The site on this DUF3842 family protein from Clostridia poses a mixed chemical problem. A binder must accommodate a glycine-rich loop that offers mainly backbone, hydrophobic patches of leucine and proline, and nearby charges of both signs.

Target sequence: MLIAVIDGQGGGIGKSLVELLKESLGDKHTIIALGTNPLATSLMLKAGADMGASGENAIVVNAPKADIIVGSIGIIAADAMLGEVTPAMARAVAASSAEKVLIPINRCGITVAGVVDEPLPYYINNAVETIKRIVEQDGL

Starting minibinder, 94 residues: GKDSIKNKELKKEMREAIEELSEKFDERIYEAIEEKFGDVDEEEKVEYRKAKIMVNQLIDDFYALNSDLPYEEFFEALEEFIDELEDAVDDYFQ

Modelled complex:
Amino acid sequence: MLIAVIDGQGGGIGKSLVELLKESLGDKHTIIALGTNPLATSLMLKAGADMGASGENAIVVNAPKADIIVGSIGIIAADAMLGEVTPAMARAVAASSAEKVLIPINRCGITVAGVVDEPLPYYINNAVETIKRIVEQDGL
Amino acid sequence: GKDSIKNKELKKEMREAIEELSEKFDERIYEAIEEKFGDVDEEEKVEYRKAKIMVNQLIDDFYALNSDLPYEEFFEALEEFIDELEDAVDDYFQ
């Protein structure tokens, strides 16, 4: 499977996701790092992503190719991350046929009804476990 | 122009400083785990991963808040943040 990790700003969530995905899945699946800016992409590549690209066109072109997209829920919200998530980026991610695994921790004022208030490590681990279940179900 | 090129170089230096900080604290967290627990085995790897996630987010929060500052102000804030982050890591593992 092709797993796209999308992040922006300081790239902290993206870095953490890539680290745990590589640890959990090894080399069985391809991880593409898609940053809204060069710092996020660089941190995800250093964390072990197999390939990476930065910017609007990178996300627009690659989001439709992914089997799974993971990141903050802000990656589907136009103008999120202080404008780093352009309307075109958000549209391409949301409209992709990929399964979206989204972490509800964000800086763009999105509250997800029914979600338990937990620290960030909980959501990172939960996202990785969710992805693991998706890829293992396909392998069964 | 020349000012646009200089601005791009200054922004690149700021990003590189964040990358270096991130790598430094990956090592610092590993060292703190070893100091507290002796070895980094399977159970300590869970604690290591949790601490890294929290530190990665603290660095991200710093960058998100400060990335629009002028170069000099950014690095002044970064020096203070590094001291605070060192203390936070030390306190977390006490």
């Amino acid at each position: 499977m092709l797993i796209a990790v999308i992040d922006g700003q300081g790239g902290g969530i993206g870095k953490s996701l890539v680290e745990l995905l590589k640890e959990s899945l090894g080399d069985k699946h391809t991880i593409i790092a898609l940053g809204t800016n060069p710092l996020a992409t660089s941190l995800m590549l250093k964390a072990g992503a197999d390939m990476g690209a930065s910017g609007e066109n990178a996300i627009v072109v690659n989001a439709p190719k992914a089997d799974i997209i993971v990141g903050s829920i802000g990656i589907i919200a136009a103008d999120a991350m202080l404008g780093e998530v352009t309307p075109a980026m958000a549209r391409a991610v949301a409209a992709s046929s990929a399964e979206k695994v989204l972490i509800p921790i964000n800086r763009c004022g999105i509250t997800v009804a029914g979600v338990v208030d937990e620290p960030l490590p909980y959501y990172i681990n939960n996202a990785v476990e969710t992805i693991k279940r998706i890829v293992e179900q396909d392998g069964l | 122009g020349k000012d646009s090129i200089k601005n791009k170089e200054l922004k690149k230096e700021m990003r590189e400083a964040i990358e270096e900080l991130s790598e430094k604290f990956d090592e610092r967290i590993y060292e703190a785990i070893e100091e507290k627990f002796g070895d980094v085995d399977e159970e300590e790897k869970v604690e290591y991963r949790k601490a890294k996630i929290m530190v990665n987010q603290l660095i991200d929060d710093f960058y998100a808040l400060n990335s629009d500052l002028p170069y000099e102000e950014f690095f002044e804030a970064l020096e203070e943040f590094i001291d605070e982050l060192e203390d936070a890591v030390d306190d977390y593992f006490q």

All structures and outcomes here are computed predictions, with nothing measured at the bench. Each design mutates the incumbent, the best binder so far, and is compared with it. Mutated positions always belong to the binder, which initially meets the target through two helices.

## Design 1

R to F at position 49 replaces a salt bridge partner of target E23, and Y to R at position 63 removes a ring lying against target Q9, G10 and L39. Predicted affinity falls sharply. No reliable pose emerges, and either loss could be responsible.

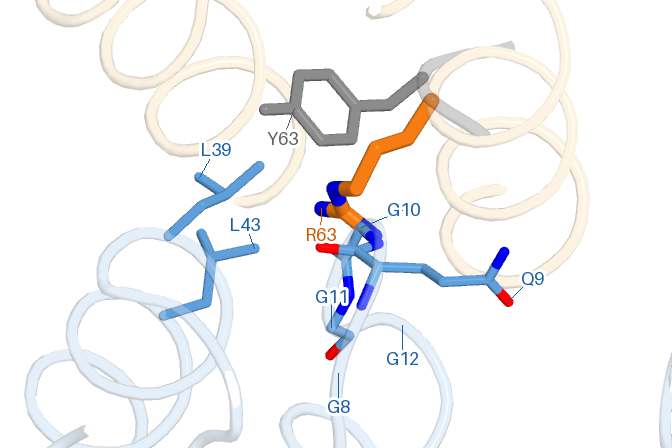
Y to R at position 63, overlaid near target Q9, G10 and L39, with the old side chain gray, the new orange and target residues blue. Each close-up shows one of several predicted models, with close polar atoms joined by dashes; some don't hold up in repeat predictions, and the text doesn't count them.

## Design 2

The mutations are E to K at position 19, S to R at 22, E to R at 23 and I to L at 53. The first three originals contact target K15, L39, S42 and K46, while the isoleucine meets target L120, P121 and I124. Predicted affinity falls steeply. The binder shifts, and none of the new residues holds a contact, plausibly because target K15 and K46 repel the added positive charges.

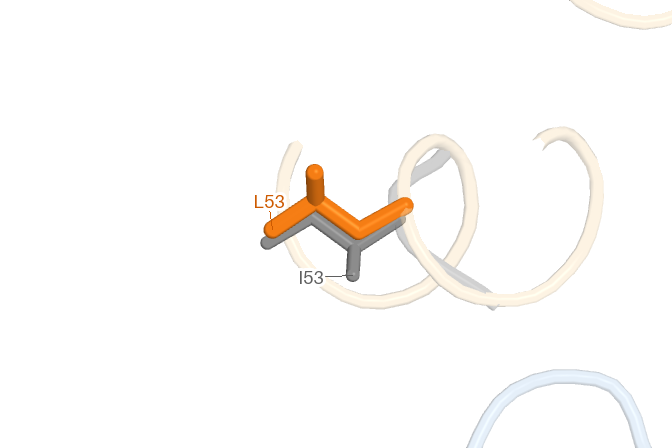
I to L at position 53, with the binders superimposed.

## Design 3

This design combines R to Y at position 15, E to R at 19, K to F at 50 and Y to E at 63. Binder K50 touches target P121, and the other three all touch target L39. Predicted affinity falls a long way, leaving the placement uncertain. Disturbed packing around target L39 may contribute.

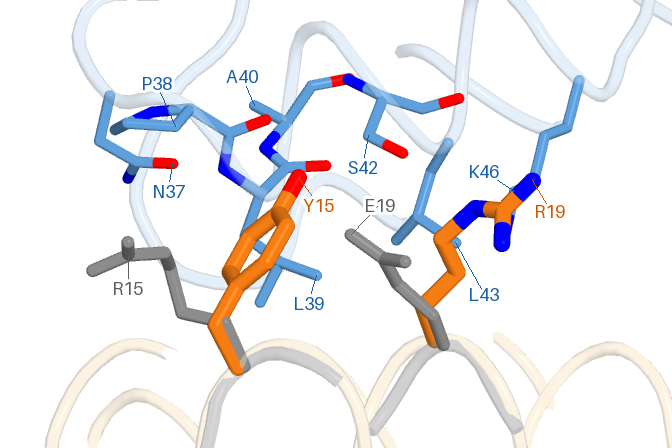
E to R at position 19 and R to Y at 15, overlaid near target P38, L39 and K46.

## Design 4

S to T at position 22 and N to Q at 56 enlarge two residues that hydrogen-bond to target K15. The asparagine also bonds to target S16 and rests against G12. Predicted affinity falls sharply, with no dependable pose. Both mutations are conservative, suggesting that at least one position needs an exact fit.

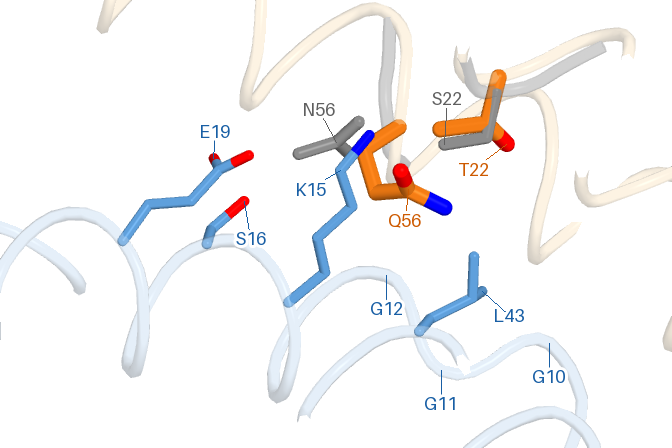
N to Q at position 56 and S to T at 22, overlaid near target G12, K15 and S16.

## Design 5

K to E at position 52 reverses a charge paired with target E19, and I to V at 53 shortens a side chain against target L120, P121 and I124. The fall in predicted affinity is large. Valine keeps those partners, whereas glutamate pairs with target K15 but lies near target E19. Repulsion is a likely cause, and binder D60, Y63 and A64 also lose some packing on the glycine-rich loop.

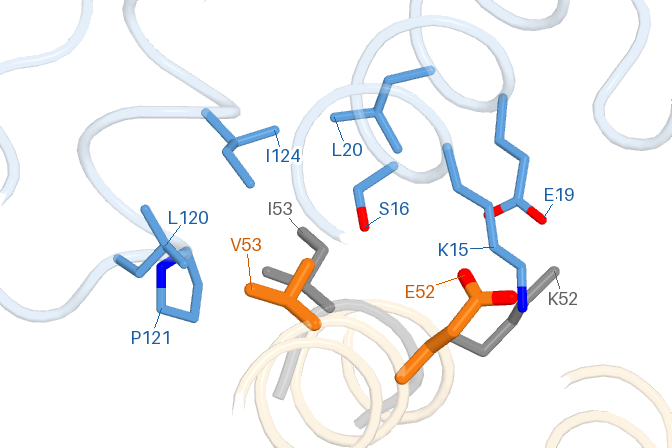
I to V at position 53 and K to E at 52, beside target K15, E19 and L120.

## Design 6

Helix 2 receives R to V at position 49, I to M at 53, Q to V at 57 and D to N at 60. The first three originals contact target E23 or the L120 patch. The aspartate hydrogen-bonds to the backbone of target G10, G11 and G12 and pairs with R107. Predicted affinity falls heavily, and the pose is doubtful. A neutral amide may suit the loop's backbone NH groups less than a carboxylate does.

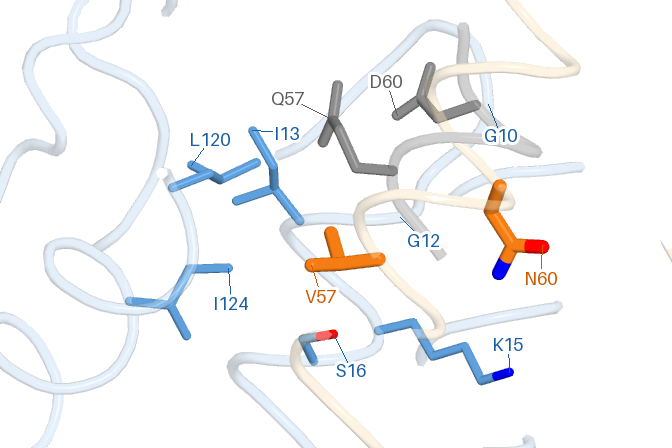
D to N at position 60 and Q to V at 57, near target G10, G12 and L120.

## Design 7

E to D at position 19 and E to R at 23 alter both salt bridge partners of target K46. K to R at 50 and I to W at 53 enlarge two neighbors of target P121. Predicted affinity falls steeply. Without a trustworthy pose, charge repulsion and crowding by tryptophan remain conjectures.

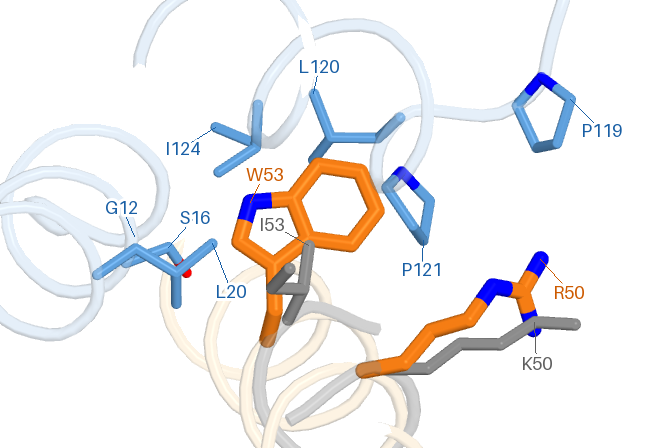
I to W at position 53 and K to R at 50, overlaid near target L120, P121 and I124.

## Design 8

The mutations are R to D at position 15, K to N at 52, N to T at 56 and Q to N at 57. The originals' partners include target P38, E19, S16 and L120, respectively. Predicted affinity falls greatly, and no clear binding mode remains. The shorter or branched replacements may fail to reach those partners.

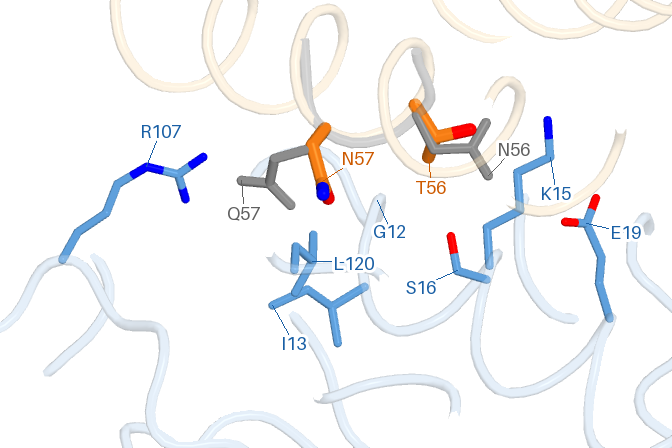
N to T at position 56 and Q to N at 57, overlaid near target K15, S16 and L120.

## Design 9

R to N at position 49 replaces the arginine paired with target E23, and S to R at 67 changes a loop residue with no stable contact. Predicted affinity rises, and both mutations pass into the new incumbent. Binder N49 touches target L20 and hydrogen-bonds to target E23, which now forms a salt bridge with binder K45. Binder R67 pairs with target E84. The gain may come from adding one charge pair while replacing another, although neither mutation is tested alone.

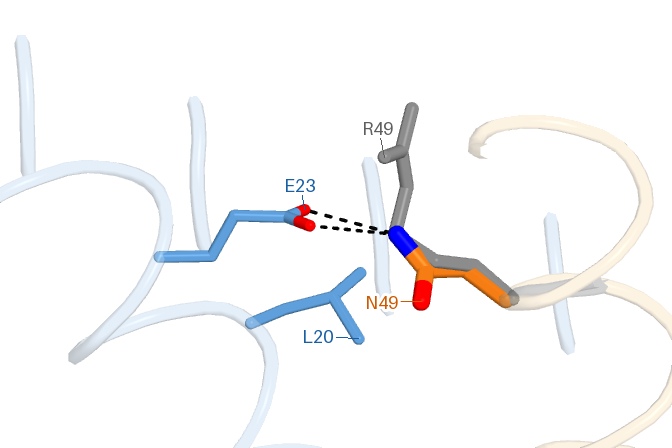
R to N at position 49, beside target L20 and E23.

## Design 10

I to V at position 18 trims a neighbor of target L39, and D to S at 60 removes the carboxylate bound to the target's glycine-rich loop. Predicted affinity falls sharply, and the binder cannot be placed reliably. Serine, short and uncharged, probably cannot reproduce the aspartate's hydrogen bonds.

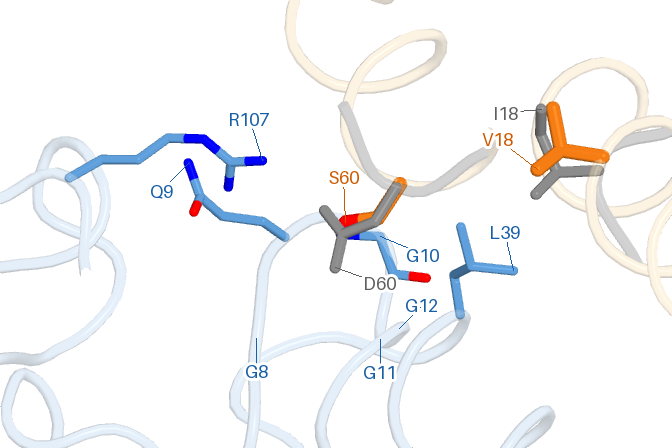
D to S at position 60 and I to V at 18, overlaid near target G10, G11, G12 and L39.

## Design 11

This design carries R to W at position 15, K to H at 52, I to M at 53 and R to Q at 67. The originals contact target L39, E19, the L120 patch and E84, respectively. Predicted affinity falls far below the incumbent's. Of the new residues, only methionine holds a contact, now with target L82. Losing two salt bridges may help dislodge the binder.

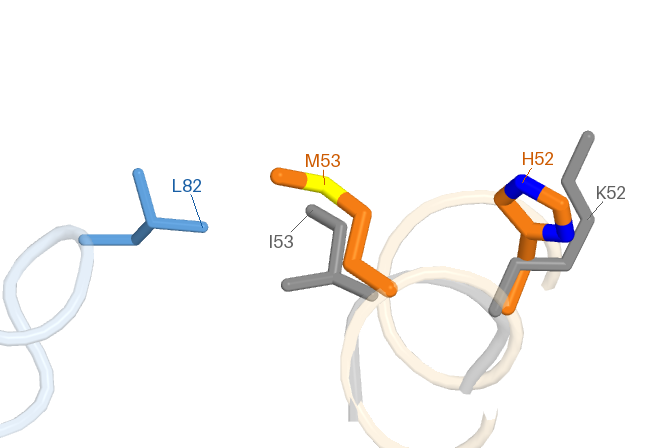
I to M at position 53 and K to H at 52, superimposed near target L82.

## Design 12

E to L at position 19 and S to N at 22 change partners of target K46 and K15. K to G at 45 and R to I at 67 remove charges paired with target E23 and E84. Predicted affinity falls. Leucine lies against target L43 and K46, and asparagine keeps the hydrogen bond to target K15, but positions 45 and 67 lose contact. The lost salt bridges may outweigh the new packing.

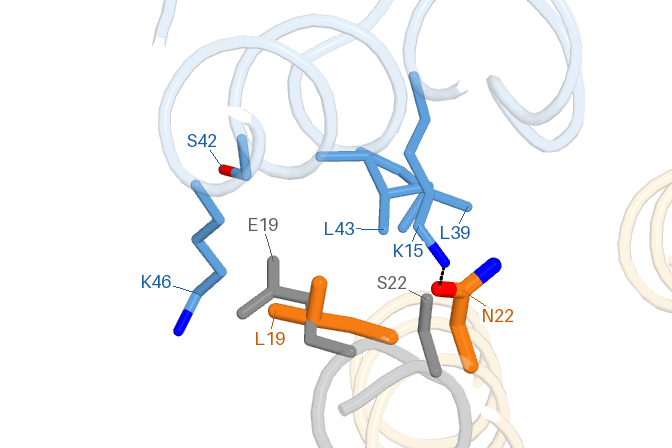
E to L at position 19 and S to N at 22, beside target K15, L43 and K46.

## Design 13

The mutations are E to H at position 19, K to R at 52, Q to R at 57 and D to E at 60. The originals engage target K46, E19, L120 and the glycine-rich loop, respectively. Predicted affinity falls steeply, with the pose unresolved. Glutamate may be too long for the loop, and binder R57 may repel target R107.

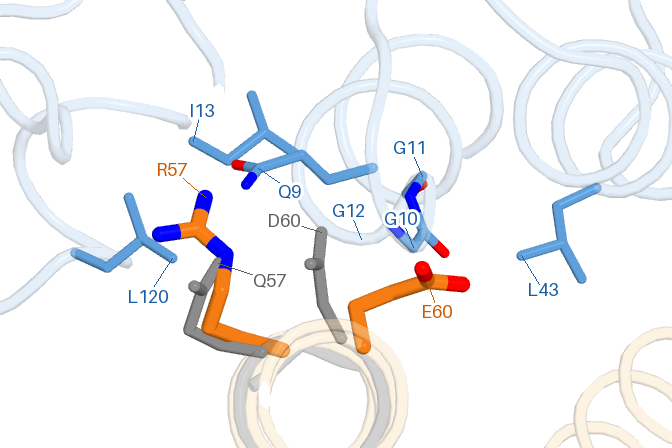
D to E at position 60 and Q to R at 57, overlaid near target G10, G12 and L120.

## Design 14

E to D at position 19 shortens a residue contacting target L39, S42 and K46, while R to D at 67 reverses the charge facing target E84. A large fall in predicted affinity follows. The binder sits differently, and neither aspartate keeps a partner, possibly reflecting shorter reach and repulsion from target E84.

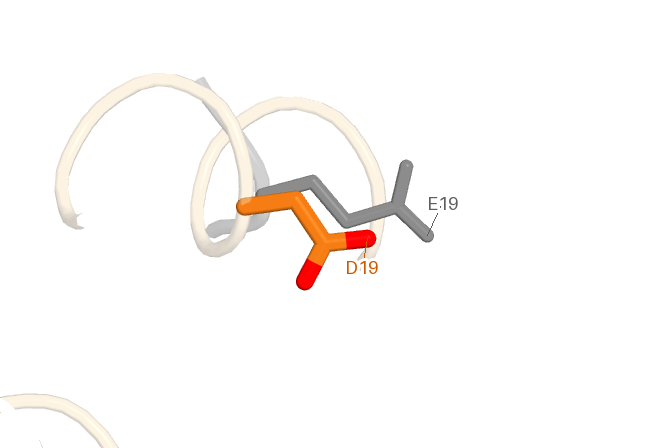
E to D at position 19, with the binders superimposed.

## Design 15

D to K at position 26 reverses a charge paired with target K15 and close to target E19. D to V at 60 replaces the carboxylate at the glycine-rich loop. Predicted affinity falls heavily, and no convincing pose appears. Valine's side chain cannot accept hydrogen bonds, a likely cost alongside the lost salt bridges.

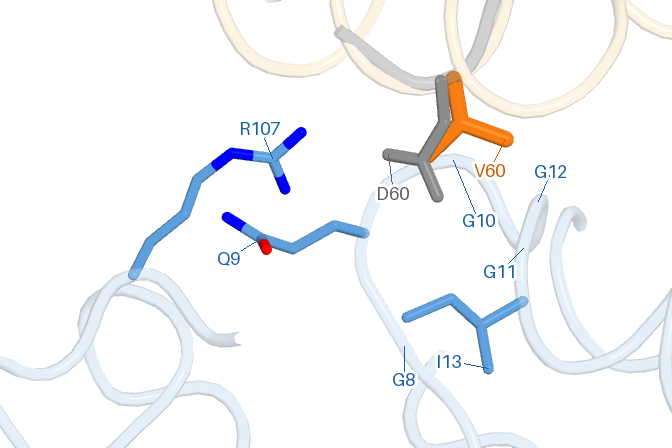
D to V at position 60, overlaid near target G10, G11, G12 and R107.

## Design 16

This design combines E to I at position 19, R to Y at 28, M to Y at 54 and A to V at 64. The glutamate contacts target L39, S42 and K46, the methionine target P121 and the alanine target Q9. The arginine has no lasting contact. Predicted affinity rises, and all four mutations are carried forward. Isoleucine nestles against target L39, S42, L43 and K46, while positions 54 and 64 keep their partners and 28 still has none. Broader hydrophobic packing plausibly repays the lost polar bonds, but no single mutation can take the credit.

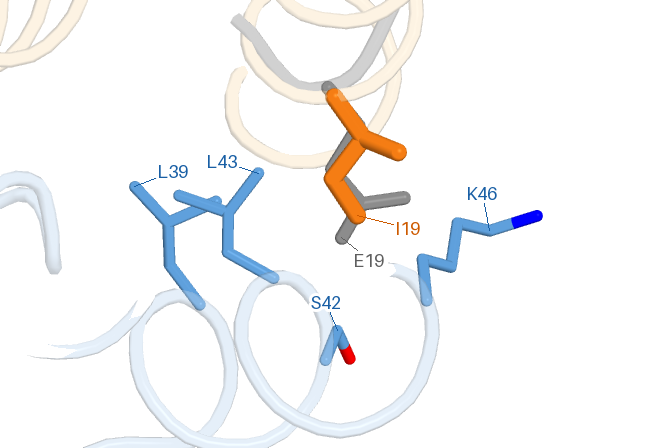
E to I at position 19, beside target L39, S42, L43 and K46.

## Design 17

The mutations are I to V at position 18, K to L at 45, Q to E at 57 and D to A at 60. The originals contact target L39, E23, L120 and the glycine-rich loop, respectively. Predicted affinity falls sharply. Valine retains its partner, leucine has none, and alanine merely rests against target G10. Glutamate gains bonds to target R107 and the I13 backbone, apparently too little to offset the lost loop hydrogen bonds and salt bridge.

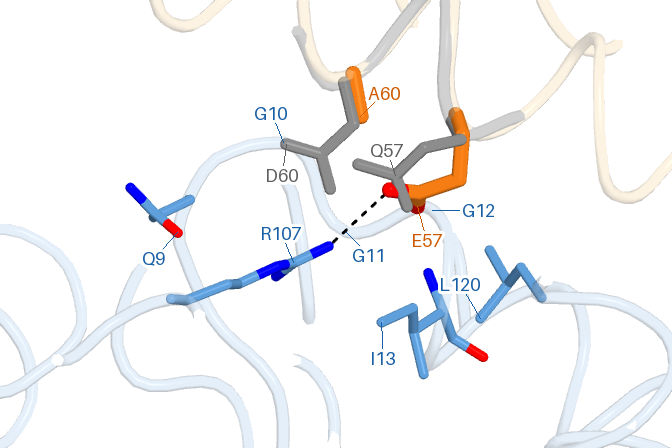
D to A at position 60 and Q to E at 57, near target G10, I13 and R107.

## The resulting binder

Design 16 is the best overall, with predicted affinity far above that of the start. It carries I19, Y28, N49, Y54, V64 and R67.

Final sequence: GKDSIKNKELKKEMREAIIELSEKFDEYIYEAIEEKFGDVDEEEKVEYNKAKIYVNQLIDDFYVLNRDLPYEEFFEALEEFIDELEDAVDDYFQ

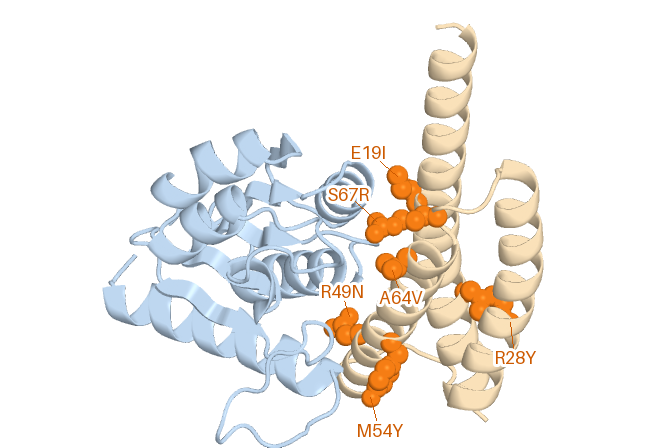
The final complex, with the target pale blue, the binder pale orange and side chains that differ from the start as orange spheres.

## What the target wants

The predictions favor aspartate at binder position 60, accepting hydrogen bonds from the backbone of target G10, G11 and G12. Nearby, they favor compact polar residues, binder S22 and N56, facing target K15 and S16. Hydrophobic packing comes from binder I18, I19 and Y63 around target L39, and from binder I53 and Y54 around target P121.

The favored charges complement the target's: binder E23, D26 and D61 meet target K46, K15 and R107, while binder K45, K52 and R67 meet target E23, E19 and E84. Not every salt bridge appears necessary, since isoleucine at position 19 and asparagine at 49 both replace charged residues in improved designs.

The predictions argue against replacing binder D60, reversing paired charges, or reshaping positions 53 and 56. Because every design changes several residues, these preferences are inferences from combinations.